Review of a minibinder against a DUF1993 family protein

The target was a DUF1993 family protein from Pseudomonadota, possibly a single domain of it.

Target sequence: MLTACLAPDMFPLATQIRFACVQAQEGVFRLRQEPFPASIGLMLDEGRNAAECPGTIADALSAIAATIAIVEGAAAEAPEIDPTTPIAHQLPQGMVFDLTAEQYVRDWALPQFYFHVMAAYAILRAQGVELGKADYVAHMFAYLRPGAPSSS

Starting binder sequence: LNLLERFVLIVLALFLQLFRLMEKLRKFDNDKNDGGDDGEEDREELEKYEEKFLQADASYERLRAALKKKSKKK

Modelled complex:
Amino acid sequence: MLTACLAPDMFPLATQIRFACVQAQEGVFRLRQEPFPASIGLMLDEGRNAAECPGTIADALSAIAATIAIVEGAAAEAPEIDPTTPIAHQLPQGMVFDLTAEQYVRDWALPQFYFHVMAAYAILRAQGVELGKADYVAHMFAYLRPGAPSSS
Amino acid sequence: LNLLERFVLIVLALFLQLFRLMEKLRKFDNDKNDGGDDGEEDREELEKYEEKFLQADASYERLRAALKKKSKKK
Repeated sequence: MLTACLAPDMFPLATQIRFACVQAQEGVFRLRQEPFPASIGLMLDEGRNAAECPGTIADALSAIAATIAIVEGAAAEAPEIDPTTPIAHQLPQGMVFDLTAEQYVRDWALPQFYFHVMAAYAILRAQGVELGKADYVAHMFAYLRPGAPSSS
Repeated sequence: LNLLERFVLIVLALFLQLFRLMEKLRKFDNDKNDGGDDGEEDREELEKYEEKFLQADASYERLRAALKKKSKKK
């Protein structure tokens, strides 16, 4: 299951989980204007090698838990960042996107994070795990009107 | 909420749910694999993560509450 792919040229479940973790961590360090810790690179390498070395489900849970701890810590000490702050987002191939902090989150960090989480959900569903769209829209409950019925 | 807090709110919400989905995957896998000694070890591993899960859920609710305060401050 951890090596399952949606298509032969797409990353497996074990990679999608780790890449979602990497995107979440990069987002918080970029918005804090701090250098990426070495642990991000290590997790990225784990994701790249996961087709051959997927690890266990416990390893995937550990990656998620470690990322939650980092993201939670970043929120507790979150400095205010001006949404217009320039961010130069550099890709490995040498392309550079010049963004504001708001554009970085809206157009890169969140879409990349959603992409990998969605890919993981789709792989799990295709492998027969019982899940529905409600499992993917958990963040929307932050906007739930008090007392409104929860229906799918 | 500032920009970082809004990003973190979404990340925490989806990762808490992804954690639950991975627990379902483990349970699904155990049902296919006879569920022997792995059941007890899986329980201990899940208990280890339970504290982190509770802390993350509390952080999510704190950010959610702050979001509602900001909306009312108009």

All structures and changes in binding described here were predicted by computation, and none was measured.

1. The first mutant had tyrosine in place of Phe7 and leucine in place of Ile10, both on the binder's first helix. Phe7 had lain among target residues including Ala24, Val28, Leu31 and Leu110, and Ile10 against the target's Leu110, Tyr114 and His139. Predicted affinity was essentially unchanged, so the starting design remained the baseline. Tyr7 kept the ring's contacts and hydrogen-bonded to the target backbone at Gln23 and Ala24, while Leu10 reached only Leu110. Gains and losses may have cancelled.

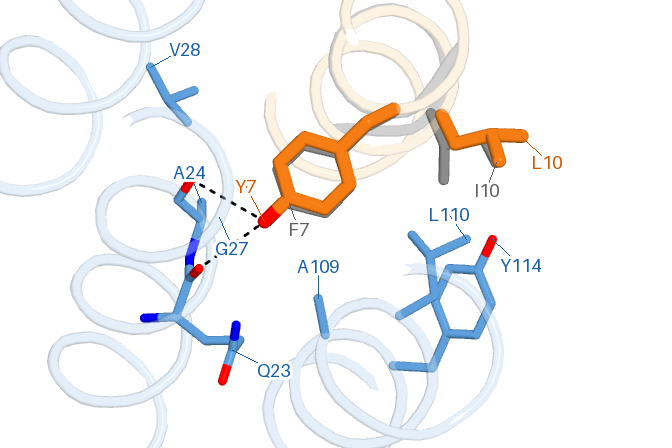
Tyrosine for Phe7 and leucine for Ile10 near target Ala24, Leu110 and Tyr114, with old side chains gray, new ones orange and target residues blue. Dashes in these pictures mark polar contacts in a single prediction; the text follows the consensus of the predictions, so the two can differ.

2. Isoleucine went in place of Val11, which had touched target Ala24, Val71 and Phe113, and leucine in place of Phe15, which had spanned a patch including target Ala20, Ile64 and Ile68. The mutant came out ahead in the prediction and became the baseline. Ile11 additionally reached target Leu110, and Leu15 settled against Thr67, Ile68, Val71 and Phe113. Enlarging one side chain while shrinking its neighbor a turn away probably suited this nonpolar surface, though neither replacement was tested alone.

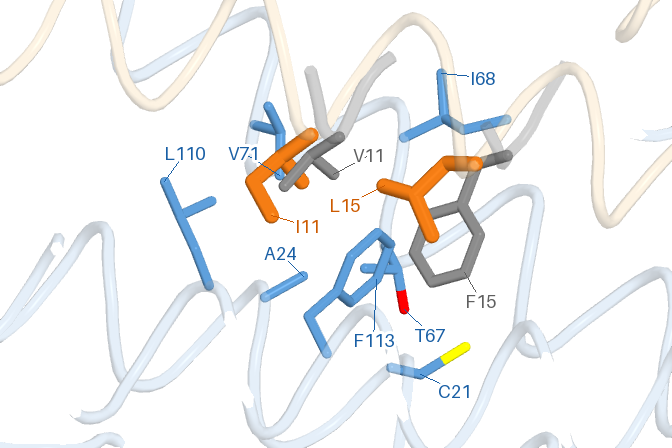
Leucine for Phe15 and isoleucine for Val11, with target Ile68, Val71, Leu110 and Phe113.

3. This mutant carried proline in place of Leu12, which had rested on target Ile68 and Glu72, and isoleucine in place of Leu18, which had met target Ile64. Predicted affinity fell sharply, and the binder could no longer be placed reliably. Proline lacks the backbone amide hydrogen that a helix needs, making it the likelier cause.

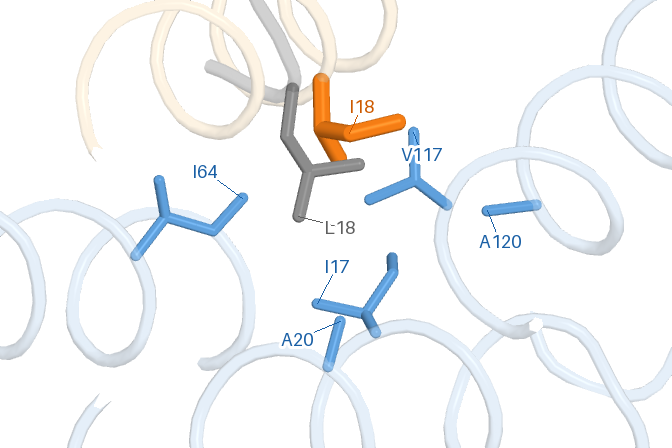
Isoleucine for Leu18, with target Ile17, Ile64 and Val117.

4. Isoleucine was put in place of Val8, a neighbor of target Val71 and Ala75, and glutamate in place of Lys52, a second-helix residue with no lasting target contact. The prediction hardly moved, and the baseline stood. Ile8 added target Ala74 and Glu52 only grazed Ala65, while binder Leu3 and Leu4 lost some packing. The extra methyl group seemed to fit without bringing a net benefit.

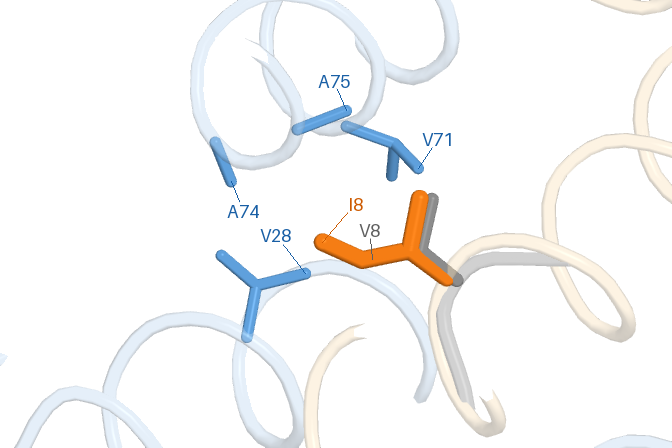
Isoleucine for Val8, with target Val71, Ala74 and Ala75.

5. Phenylalanine in place of Leu4 came with threonine in place of Leu14 and asparagine in place of Gln17. On the target, Leu4 had touched Val28, Leu31, Arg32 and Ala78, Leu14 had touched Phe113 and Tyr114, and Gln17 had hydrogen-bonded to the Asp135 backbone. The mutant came out level in the prediction and was set aside. Phe4 reached target Ala74 and Pro79, Thr14 traded Tyr114 for Val117, and Asn17 bonded to His139 and the Tyr136 backbone. Placing polar threonine against aromatic rings may have offset a gain elsewhere.

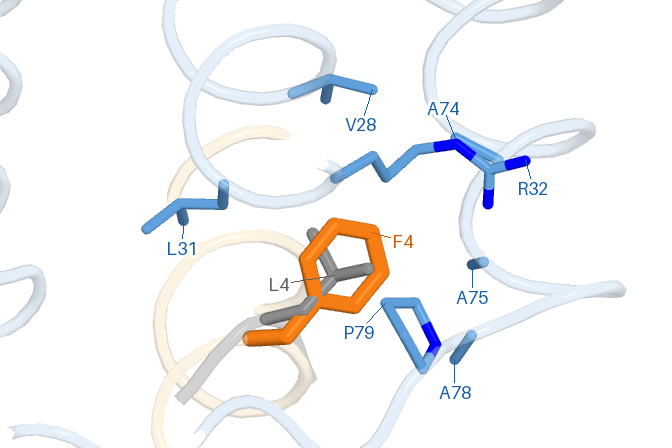
Phenylalanine for Leu4, with target Leu31, Arg32, Ala74 and Pro79.

6. The binder received histidine in place of Leu3 and glutamate in place of Phe7. Both old residues had contacted target Leu31 and Val105, and Leu3 also Ile81, Ala101 and Glu102. The pair was computed to be highly unfavorable, and no dependable binding arrangement emerged. Burying polar groups, especially a carboxylate, on this largely hydrophobic patch would probably cost water contacts that the target could not replace.

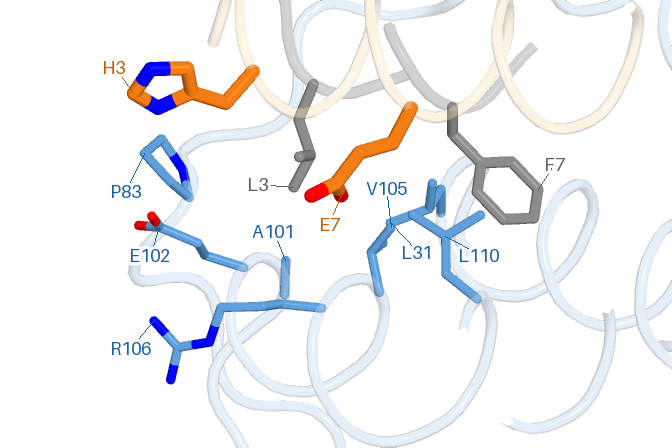
Glutamate for Phe7 and histidine for Leu3, with target Leu31, Glu102, Val105 and Leu110.

7. Asparagine in place of Gln17, still bonded to the target's Asp135 backbone, was paired with alanine in place of Leu25, which had touched target Met1, Ile57 and Leu124. Predicted affinity increased, and both replacements entered the baseline. Asn17 again hydrogen-bonded to target His139 and the Tyr136 backbone, suggesting that the shorter amide matched these partners well. Ala25 kept only Leu124, which binder Met22 now reached too. The credit could not be divided between the replacements.

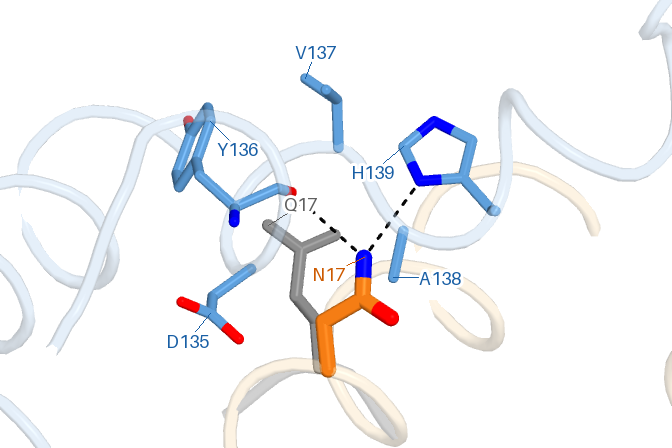
Asparagine for Gln17, with target Asp135, Tyr136 and His139.

8. Tryptophan was tried in place of Ile11, which had sat among target Ala24, Val71, Leu110 and Phe113, with isoleucine in place of Ala25, beside target Leu124. This mutant came out behind the baseline in the prediction. Trp11 reached target Gly27 and Val28, while binder Phe7 lost both, along with Leu31. The large indole apparently crowded its neighbor out. Ile25 regained target Met1 and Ile57, but its own effect was unresolved.

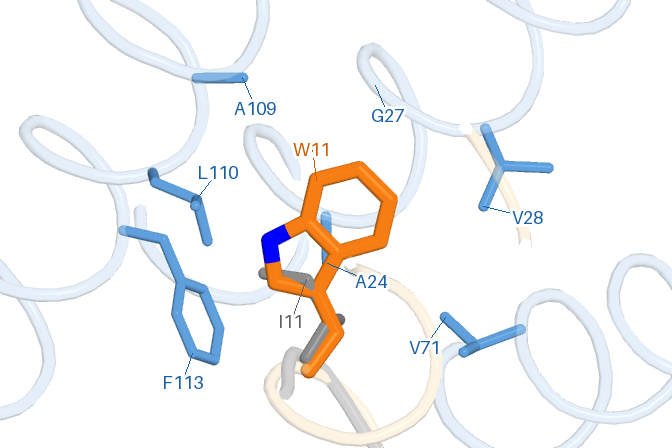
Tryptophan for Ile11, with target Gly27, Val28, Leu110 and Phe113.

9. Histidine went in place of Leu12, which had leaned on target Ile68, and methionine in place of Leu21, which had met target Tyr121, Leu131 and Asp135. Together they were predicted to stabilize the complex, and the baseline took on both. His12 touched target Val71 and hydrogen-bonded to Glu72, plausibly a better partner for imidazole than for leucine. Met21 kept the same neighbors, so any benefit from its flexible chain was not evident in the contacts.

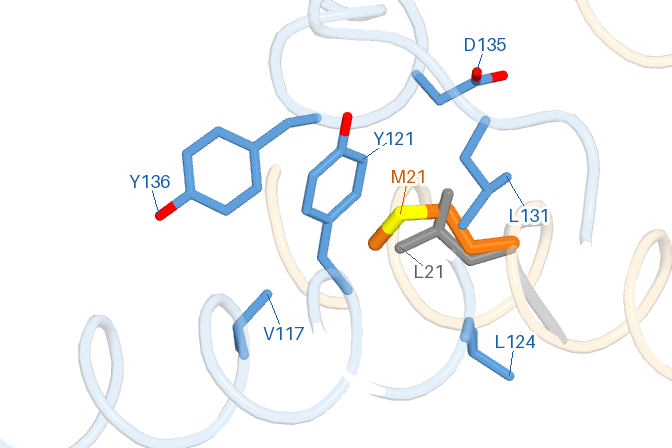
Methionine for Leu21, with target Tyr121, Leu131 and Asp135.

10. Phenylalanine in place of Leu4 returned, now with leucine in place of Arg26. Leu4 had contacted target Leu31, Arg32, Ala78 and Pro79, and Arg26 had lain along target Ile57 and Leu61. Predicted affinity stayed about the same, and neither replacement was kept. Phe4 spread to target Val28, Ala74 and Ile81, but binder Leu3 lost Leu31, and Leu26 held only Ile57. The ring seemed to redistribute packing more than improve it.

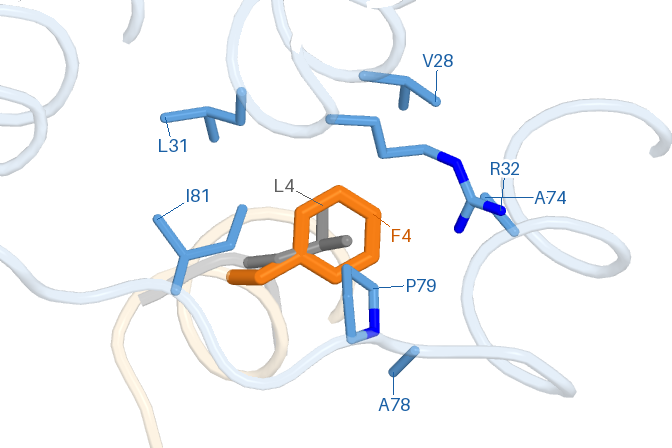
Phenylalanine for Leu4, with target Val28, Leu31, Ala74 and Ile81.

11. This mutant had tyrosine in place of both Ile11 and Glu61. Ile11 had touched target Ala24, Leu110 and Phe113, whereas Glu61 had only brushed target Ala142. Predicted affinity was lower than the baseline's. Tyr11 hydrogen-bonded to the target backbone at Ala109 and Leu110, but binder Phe7 lost those same residues, and Tyr61 remained peripheral. As with tryptophan, a ring at position 11 appeared to compete with Phe7 for space.

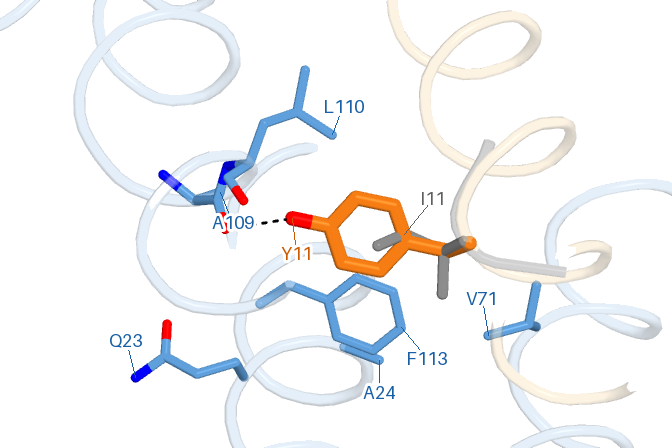
Tyrosine for Ile11, with target Ala24, Ala109, Leu110 and Phe113.

12. Alanine was placed at the site of Val8, which had touched target Val71 and Ala75, and valine in place of Arg26, next to target Ile57 and Leu61. Predicted affinity decreased. Ala8 lost Val71, Val26 lost Leu61, and binder His12 lost its bond to target Glu72. The shorter side chains probably left nonpolar target surface uncovered.

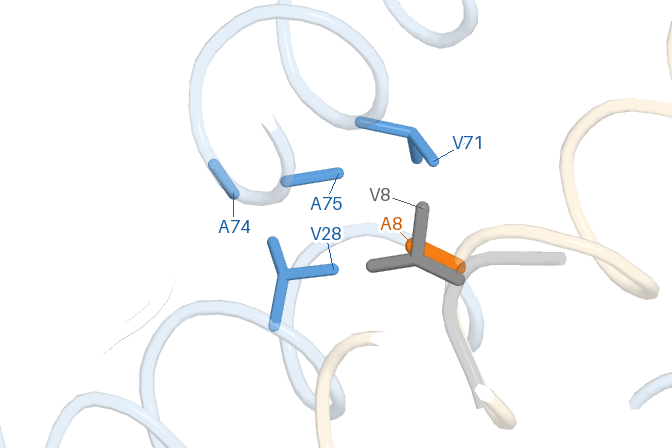
Alanine for Val8, with target Val71 and Ala75.

13. Isoleucine in place of Leu4 accompanied lysine in place of Met21. Leu4 had covered target Leu31, Arg32, Ala78 and Pro79, and Met21 had adjoined target Tyr121, Leu131 and Asp135. The mutant came out far behind in the prediction. Ile4 retained only Leu31 and Arg32, and binder Asn17 lost its bond to the target's Tyr136 backbone. Lys21 kept methionine's neighbors but formed no salt bridge, so its charge may have been partly buried without compensation.

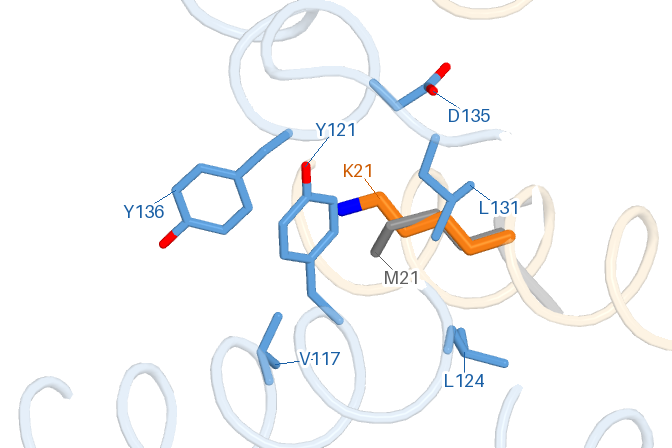
Lysine for Met21, with target Tyr121, Leu131 and Asp135.

14. Phenylalanine went in place of Arg20, which had skimmed target Ala138 and His139, and methionine in place of Phe53, which had no persistent target partner. The replacements were computed to be neutral, leaving the baseline unchanged. Phe20 found no stable contact, and Met53 touched target Ala138. Both positions seemed too peripheral to matter much.

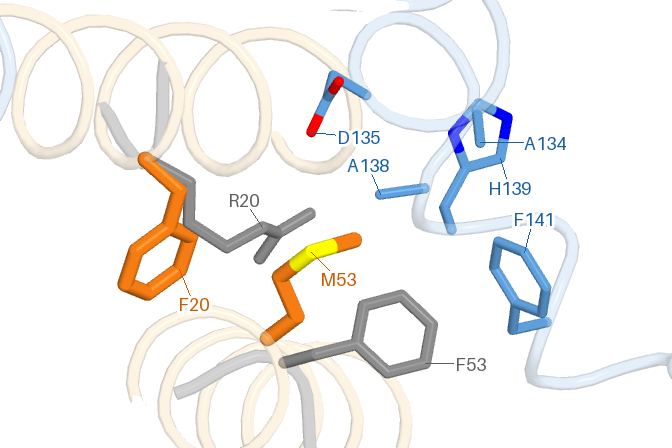
Methionine for Phe53 and phenylalanine for Arg20, with target Ala138 and His139.

15. Isoleucine in place of Leu4, at the target patch around Leu31 and Ala78, was combined with serine in place of Leu63, which had touched target Ala75. There was no appreciable change in predicted affinity, and the baseline was retained. Ile4 held target Leu31, Arg32 and Ala78, while Ser63 lost contact. Since isoleucine was tolerated here, Lys21 became the likelier cause of the drop in mutant 13.

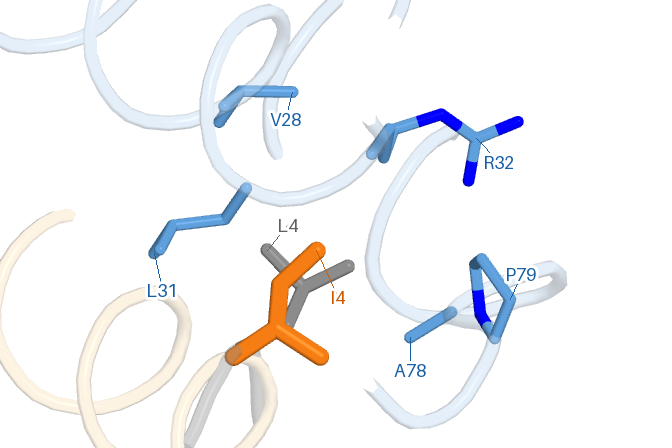
Isoleucine for Leu4, with target Leu31, Arg32 and Ala78.

16. The binder took tyrosine in place of Leu4, beside target Leu31 and Arg32, and aspartate in place of Asn17, which had bonded to target His139 and the Tyr136 backbone. This combination was predicted to destabilize the complex severely. Tyr4 hydrogen-bonded to target Arg32 and the Ala74 backbone, while Asp17 kept only His139. Aspartate cannot donate a hydrogen bond as an amide does, and it brought negative charge near target Asp135. With phenylalanine already tolerated at position 4, Asp17 was the stronger suspect, although a cost from the tyrosine hydroxyl remained possible.

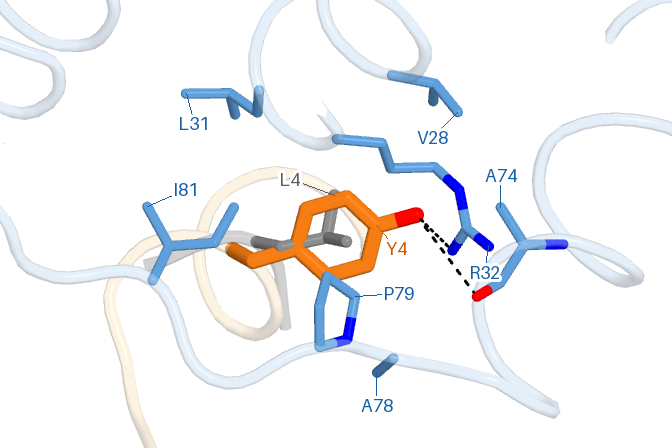
Tyrosine for Leu4, with target Arg32, Ala74 and Ile81.

17. Glutamate in place of His12, the partner of target Glu72, came with glutamine in place of Asn17, the partner of target Tyr136 and His139. The change was computed to be unfavorable. Glu12 sat close to the like-charged Glu72, and Gln17 reverted to bonding with the target's Asp135 backbone. Repulsion and the loss of asparagine's bonds could each have contributed.

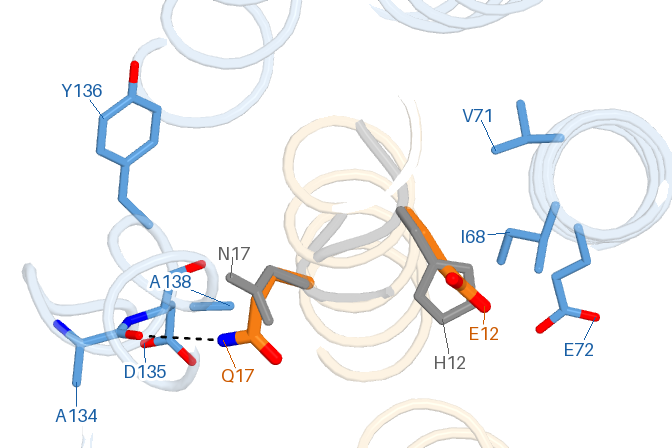
Glutamine for Asn17 and glutamate for His12, with target Glu72, Asp135 and Tyr136.

18. This mutant combined valine in place of Phe7, arginine in place of Met21 and phenylalanine in place of Glu23. On the target, Phe7 had bridged Gly27, Val28 and Leu31 to Val105, Ala109 and Leu110, Met21 had met Tyr121, Leu131 and Asp135, and Glu23 had grazed Leu61. Predicted affinity was much lower. Val7 reached only Leu31 and Val105, probably leaving a cavity. Arg21 made a salt bridge with Asp135 and bonded to the Glu130 backbone but lost Tyr121, while Phe23 rested on Leu61. The new interactions apparently could not repay the lost packing.

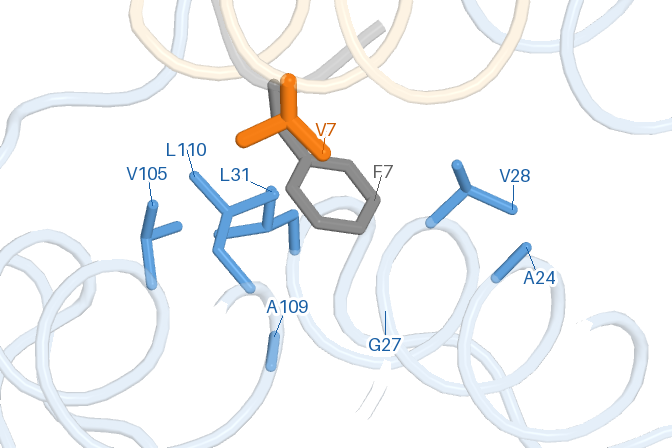
Valine for Phe7, with target Val28, Leu31, Val105 and Leu110.

19. Leucine went in place of both Glu23 and Arg26, and tyrosine in place of Phe28. Glu23 had been at the fringe of target Leu61, Arg26 against target Ile57 and Leu61, and Phe28 against target Met1, Gly128 and Val129. The mutant came out ahead in the prediction and became the baseline. Both leucines contacted Leu61, Leu26 also kept Ile57, and Tyr28 added a hydrogen bond to the target's Gln127 backbone. Nonpolar side chains plausibly suited this patch better than charged ones. Leu26 had brought no net gain in mutant 10, however, so the benefit may have depended on its companions.

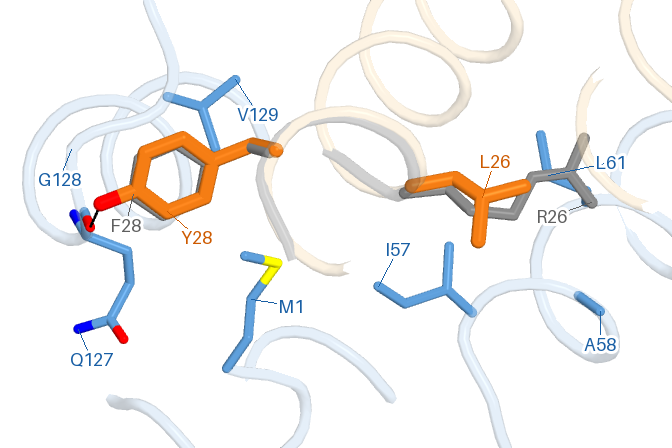
Tyrosine for Phe28 and leucine for Arg26, with target Met1, Ile57, Leu61 and Gln127.

Mutant 19 was the best design overall, with a confidently modelled interface and a predicted affinity far higher than that of the starting binder. It carried the replacements from mutants 2, 7, 9 and 19.

Final binder sequence: LNLLERFVLIIHALLLNLFRMMLKALKYDNDKNDGGDDGEEDREELEKYEEKFLQADASYERLRAALKKKSKKK

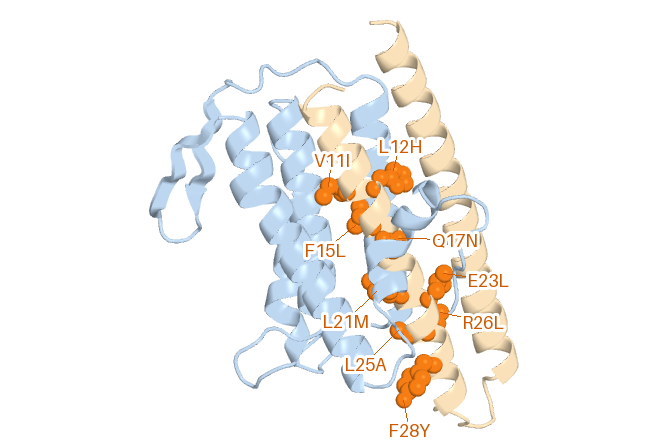
The whole final complex, with the target pale blue, the binder pale orange and side chains that differ from the start as orange spheres.

The predictions favored a mostly hydrophobic first helix with a few well-placed polar groups. Near its start, they favored binder Leu3 and an aromatic ring at position 7 against target Leu31, Val105 and Leu110. Position 4 accepted leucine, isoleucine or phenylalanine, and position 8 valine or isoleucine. In the middle, medium-sized aliphatic residues, Ile11 and Leu15, suited the surface around target Phe113. Farther along, the preferred set was Met21 against target Tyr121 and Leu131, a small Ala25, and Leu23 and Leu26 over target Leu61.

The favored polar groups were binder Asn17 for target His139 and the Tyr136 backbone, Tyr28 for the Gln127 backbone, and His12 beside Glu72, although that last hydrogen bond did not persist in the final model. Because replacements were always made together, these preferences remained inferences. The predictions argued against proline within the helix, a small or charged residue at position 7, rings at 11, acids at 12 or 17, and positive charge at 21, and they gave little reward for extra hydrogen bonds gained at the expense of packing.